# Design review: a nanobody against Piscirickettsia FliL

The target is a flagellar basal body-associated FliL family protein from Piscirickettsia, possibly a single domain of the full protein.

Target sequence: MKKVELKESLGYLEFDPPFTLRFLDASGRYQLLRLDFALAFQPKADYPKLLSKMPEMRHEVLSAIHNFTSNELATTSGRQKLKGELLAKMRKITKPVLKGQGQIKFVLITFMVMQ

The site under review spans several strands, an adjoining helical stretch and a loop near the N-terminus. The binder is a 126-residue nanobody (VHH).

Starting sequence: QVQLVESGGGLVQAGGSLRLSCAASGRTDYLQDMGWFRQAPGKEREIVGAIRLSDGSTYYADSVRGRVTISRDYAQNTVYLQMNSLKPEDTAVYYCAASTALGLPLPEFKHFVRYWGQGTQVTVSS

Modelled complex:
Amino acid sequence: MKKVELKESLGYLEFDPPFTLRFLDASGRYQLLRLDFALAFQPKADYPKLLSKMPEMRHEVLSAIHNFTSNELATTSGRQKLKGELLAKMRKITKPVLKGQGQIKFVLITFMVMQ
Amino acid sequence: QVQLVESGGGLVQAGGSLRLSCAASGRTDYLQDMGWFRQAPGKEREIVGAIRLSDGSTYYADSVRGRVTISRDYAQNTVYLQMNSLKPEDTAVYYCAASTALGLPLPEFKHFVRYWGQGTQVTVSS
């Protein structure tokens, strides 16, 4: 028997504070990158499990950002590549605490600006 | 850094139509999605729908499906809300909204609004 299509709401975990980096561009000027990052996950009850991994997740987000140049992150393709790498890393970090019951559904770069 | 300005609100008789516009200005190059919300007196603000600026795909809330259309003017950074077969219960302040979230499924737009407009009043008389 087919169930009614699920209307389950996703849980969201926003990384606070946002990620901020400085780096020198090709013209010798400092650029400031701000990146706001979030996870969408299910079930919502897994929120405390995800929080238990926050220090490790924040470390990996910073590490991943540092592997990109400002030119790469200024492009849509570079931002999509970063997003894909972050999804994979977040899934790897959280798999032990989610134990096949919960999952990271997607990740979001909810704001990004370079100046 | 982004300003949203709604226009087109007003008084209309039940059964009528109305088109709202929302012009975006400022650092619009980071915008990914735009949409419309409404808030009737004494009620919580609810989504009407959203549009993906890059490809024009849309999402509509069940309460308005079939009666509204969201469209965009790609060159003008403007989105529109066309409302048909208006009912007195459509009376509300209508808000334009925008998101910078990359790759957000459109039904989730309501969770990641970054910029809001001032709102424009729509009043549907019987």

Residues are numbered sequentially along each chain, not by an antibody scheme. Every structure and outcome here reflects a computed picture of the interface rather than a laboratory measurement. Each design is compared with the template, the best sequence so far. The first template is the starting nanobody, which has no reliable predicted position on the target.

## 1. F112S

The swap replaces an aromatic ring in the binder's CDR3 with a small polar side chain. F112 has no assignable contacts, since the template's placement is uncertain. In complex with the target, the F112S variant is predicted to bind less favorably than the template. It also lacks a dependable pose, so the structures offer no explanation. F112 stays.

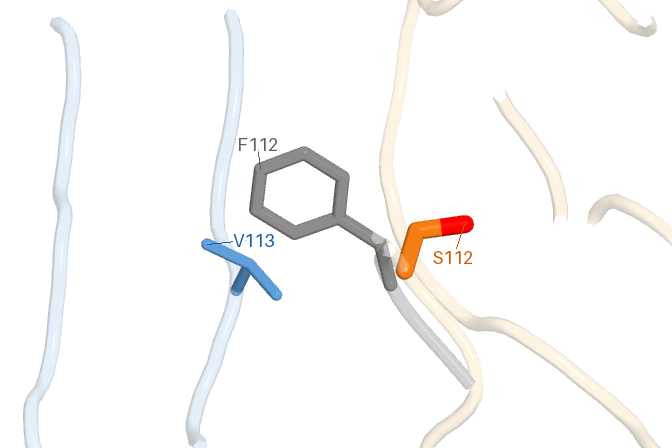
F112S near target V113, with the old binder laid onto the new pose; in close-ups the old side chain is gray, the new one orange and target residues blue. Here and below, any dashes link polar atoms that lie close in one sampled model; the text counts only contacts that most of the models share.

## 2. H111Y

Binder H111, also in CDR3 and without known partners, becomes a larger aromatic residue. The predicted affinity of the H111Y variant, set against the template, comes out behind. Its position on the target remains unsettled, leaving no contacts to interpret, and the swap is dropped.

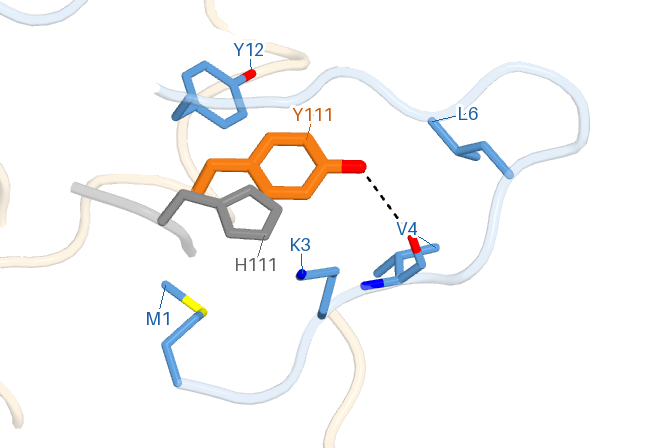
H111Y with target M1, K3, V4, L6 and Y12.

## 3. L102Y

Binder L102, an aliphatic CDR3 residue with no established contacts, becomes tyrosine. With L102Y, predicted binding improves greatly, and this design becomes the template.

The nanobody now takes a defined position. Y102 rests against target R79, I109 and M112. Its backbone hydrogen-bonds to target K83 and to the backbone of target I109. The broad ring probably suits this meeting of helix and strands, where it can cover both hydrophobic side chains and the stem of an arginine.

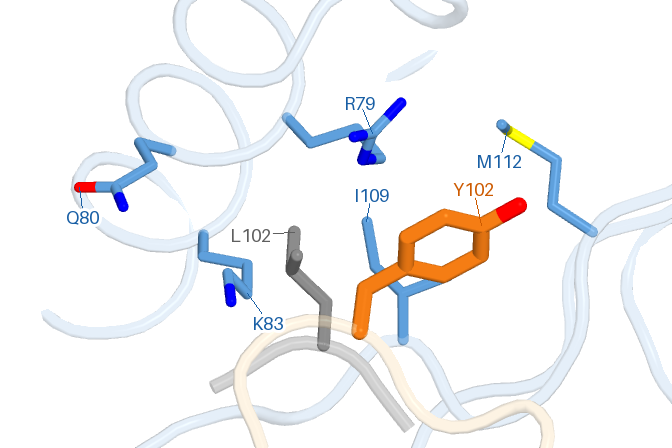
L102Y with target R79, Q80, K83, I109 and M112.

## 4. R114H

Binder R114, in CDR3, lies against target F111 and close to the like charge of target R34. Histidine is shorter and mostly neutral. As a variant of the template, R114H is predicted to be a much weaker binder.

The model can no longer place the nanobody with confidence. Arginine's reach and its contact with target F111 may be worth more than any relief from charge repulsion. R114 stays.

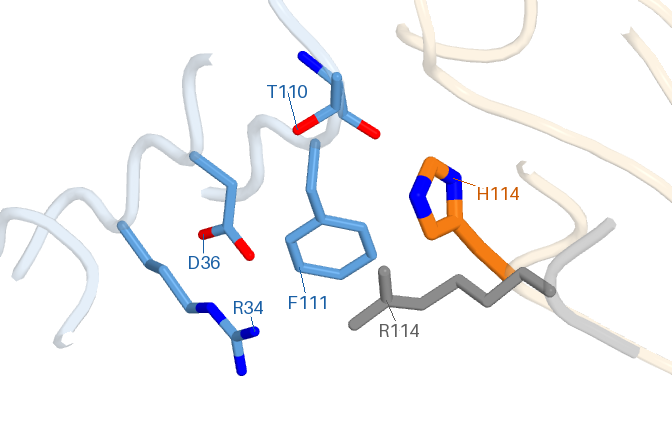
R114H with target R34, D36, T110 and F111.

## 5. A101L

The methyl group of binder A101, in CDR3, sits against target T110. If A101L is made, binding is expected to be far poorer.

No reliable pose survives. The loop likely runs too close to the target strand here to accommodate a leucine, and the template keeps alanine.

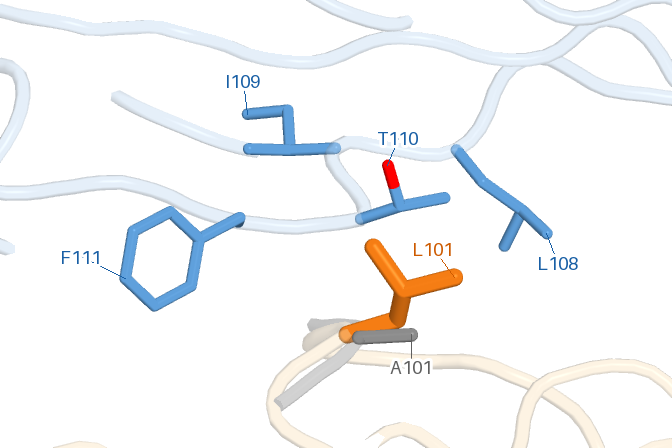
A101L laid onto the earlier design's pose, with target L108, I109, T110 and F111.

## 6. G103D

Binder G103, in CDR3, only grazes target K83. In the modelled complex, the G103D variant is predicted to bind more favorably than the template, and it is carried forward.

D103 forms salt bridges with target R79 and K83, while the hydrogen bond from the Y102 backbone to K83 disappears. Placing a carboxylate between two positive side chains on the helix appears to repay that loss.

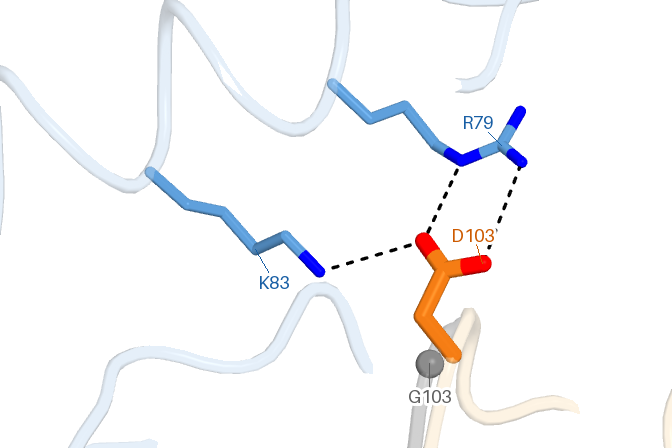
G103D with target R79 and K83.

## 7. Y102I and H111N

This design makes two CDR3 swaps. Binder Y102 contacts target R79, I109 and M112, and binder H111 leans on target Y12. The predicted affinity of the double variant comes out far behind the template's.

I102 keeps the same partners and the backbone bond to target I109. N111 still touches target Y12 and adds a hydrogen bond to it, but binder D103 loses its salt bridge to target K83. That loss and the smaller side chain at 102 may both contribute, though the swaps cannot be judged separately. Neither is kept.

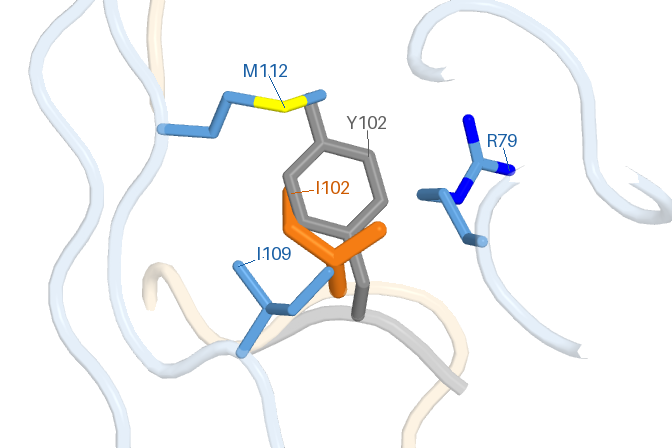
Y102I with target R79, I109 and M112.

## 8. S57D and Y102L

Binder S57, in CDR2, has no lasting contact with the target, while binder Y102 lies on target R79, I109 and M112. With S57D and Y102L, modelled binding weakens.

D57 finds no steady partner either, and L102 retains tyrosine's contacts, including the backbone bond. Design 3 suggests that losing the ring is the cost, perhaps because leucine covers the same residues less fully, but an effect of S57D cannot be excluded. The template is unchanged.

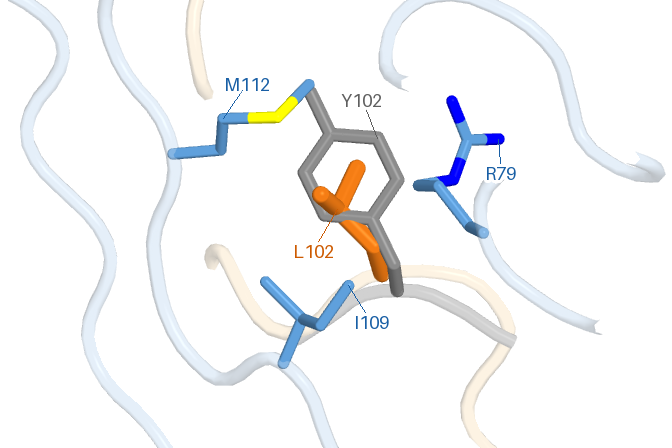
Y102L with target R79, I109 and M112.

## 9. T100N

Binder T100, in CDR3, hydrogen-bonds to the backbone of target T110 and touches target F111. As a variant of the template, T100N is computed to be a weaker binder.

N100 keeps the contact with F111 but loses the hydrogen bond. Threonine's hydroxyl seems to sit at the right distance from the strand, which the longer amide does not reproduce. T100 stays.

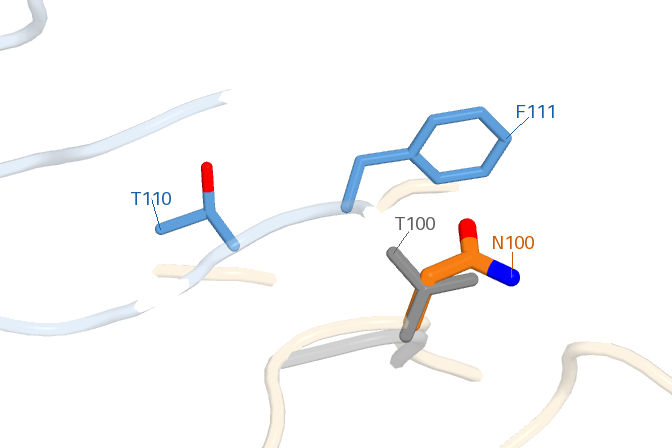
T100N with target T110 and F111.

## 10. Y30W

Binder Y30, in CDR1, rests on target V113. If Y30W is made, binding is predicted to be better, so this design becomes the template.

W30 reaches target F111 as well as V113. The larger ring system plausibly buries more of this hydrophobic strand surface, enough to offset the loss of a salt bridge between binder R114 and target D36.

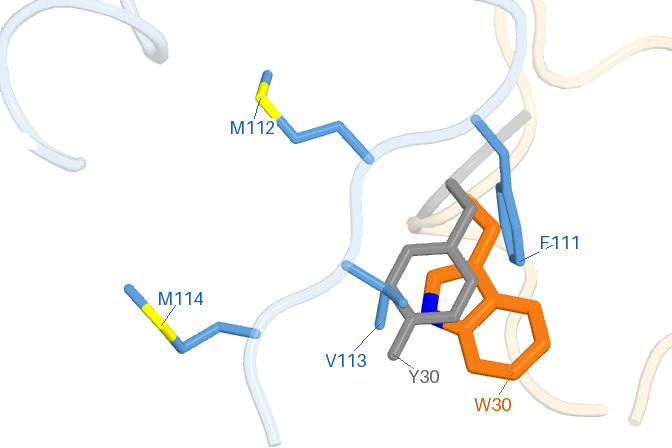
Y30W with target F111, M112, V113 and M114.

## 11. D103G

Binder D103 pairs with target R79 and K83, and this swap returns it to glycine. In complex with the target, the D103G variant is predicted to bind far less favorably than the template.

Its placement becomes uncertain. Losing the charge pairs is the likely cause, in agreement with design 6, although the contacts do not explain why glycine allowed a defined pose before Y30W. D103 stays.

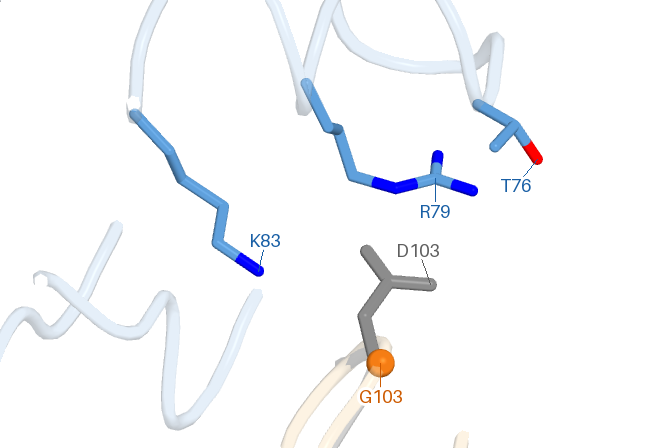
D103G with target T76, R79 and K83.

## 12. H111I

Binder H111, which lies against target Y12, becomes a branched aliphatic residue. The computed affinity of the H111I variant comes out behind the template's.

I111 still touches Y12, but the backbone hydrogen bond between binder A101 and target T110 is lost. Branching near the main chain may shift CDR3 and disturb its fit along the strand. The swap is dropped.

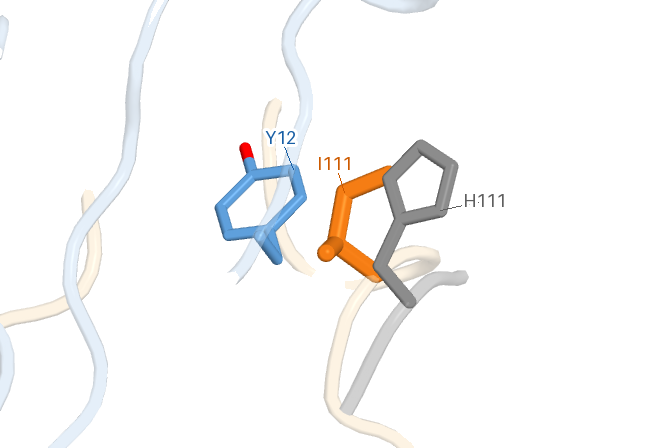
H111I with target Y12.

## 13. E108Y and H111Y

Both swaps are in CDR3 and involve target Y12, to which binder E108 hydrogen-bonds and on which binder H111 rests. With E108Y and H111Y, predicted binding improves, and both enter the template.

Y108 lies against target L10 and F106. Y111 also contacts L10 and hydrogen-bonds to its backbone. Elsewhere, binder A101 gains contact with target L108, and binder F112 leaves target A38. The rings probably help by covering the hydrophobic patch around L10, but the credit belongs to the pair. H111Y alone lost ground in design 2, though that template had no settled pose.

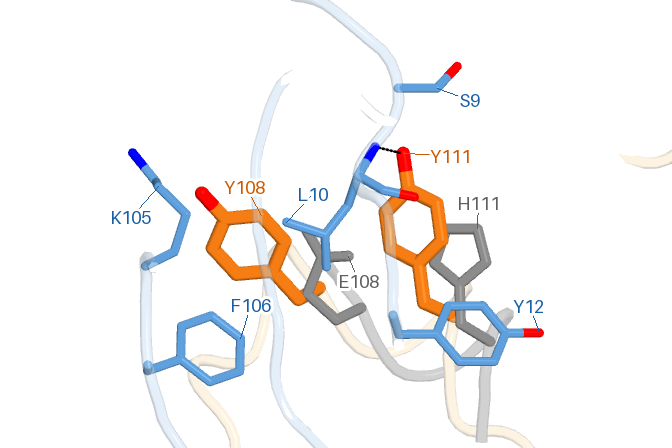
E108Y and H111Y with target S9, L10, Y12, K105 and F106.

## 14. Y108F

Binder Y108 contacts target L10 and F106, and the swap removes only its hydroxyl. As a variant of the template, Y108F is expected to be a weaker binder.

F108 touches the same residues, so the contacts do not account for the difference. The hydroxyl may suit a partly exposed position. Y108 stays.

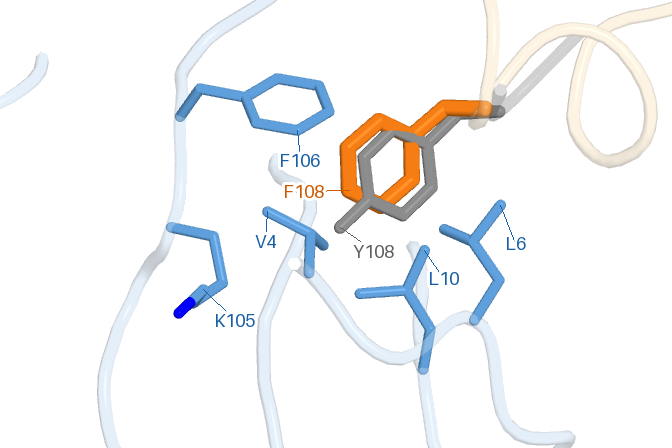
Y108F with target V4, L6, L10, K105 and F106.

## 15. L104I

Binder L104, in CDR3, sits against target L108, and the swap changes its shape without changing its size. If L104I is made, binding is predicted to be far poorer.

I104 keeps that contact, and the Y102 backbone regains its hydrogen bond to target K83, but binder A101 loses touch with target L108. Moving the branch toward the backbone may distort the loop, though these modest shifts hardly explain so large a drop. L104 stays.

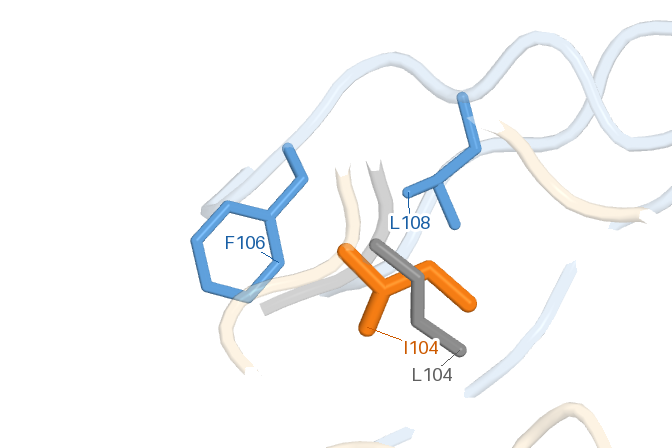
L104I with target F106 and L108.

## What the target wants

The best design overall is design 13, carrying Y30W, L102Y, G103D, E108Y and H111Y. It has a confidently modelled interface and is predicted to bind far better than the starting nanobody.

Final sequence: QVQLVESGGGLVQAGGSLRLSCAASGRTDWLQDMGWFRQAPGKEREIVGAIRLSDGSTYYADSVRGRVTISRDYAQNTVYLQMNSLKPEDTAVYYCAASTAYDLPLPYFKYFVRYWGQGTQVTVSS

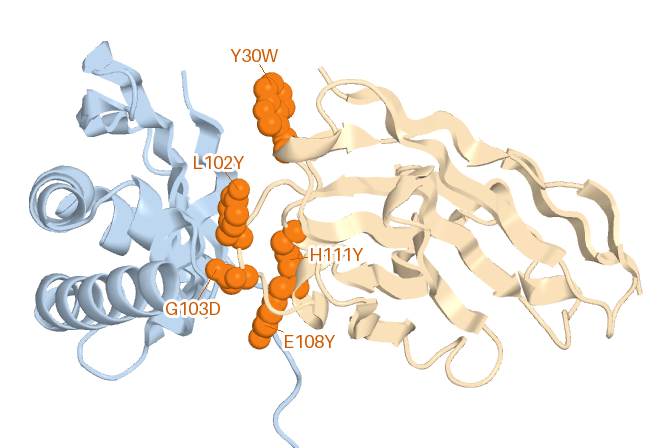
The final complex, with the target pale blue, the binder pale orange and side chains that differ from the start shown as orange spheres.

The predictions favor an interface carried by CDR3. At its core, binder 102 calls for tyrosine against target R79, I109 and M112, and binder 103 for aspartate facing target R79 and K83. Along the strand, they favor threonine at binder 100 to bond with the backbone of target T110, a small alanine at 101, and leucine at 104 against target L108.

Aromatic side chains suit the flanks. Binder W30 joins T100 and R114 around target F111. Tyrosines at binder 108 and 111, favored as a pair, cover target L10. Binder P105 and Y108 meet target F106, while binder F112 lies across target Y12, F106, L108 and T110.

The predictions argue against bulk at binder 101, aliphatic residues at 102, loss of the acid at 103, isoleucine at 104 or 111, asparagine at 100, histidine at 114 and removal of the hydroxyl at 108. Several of these swaps keep their own contacts yet lower predicted binding, so the fit of the whole loop deserves checking after every change.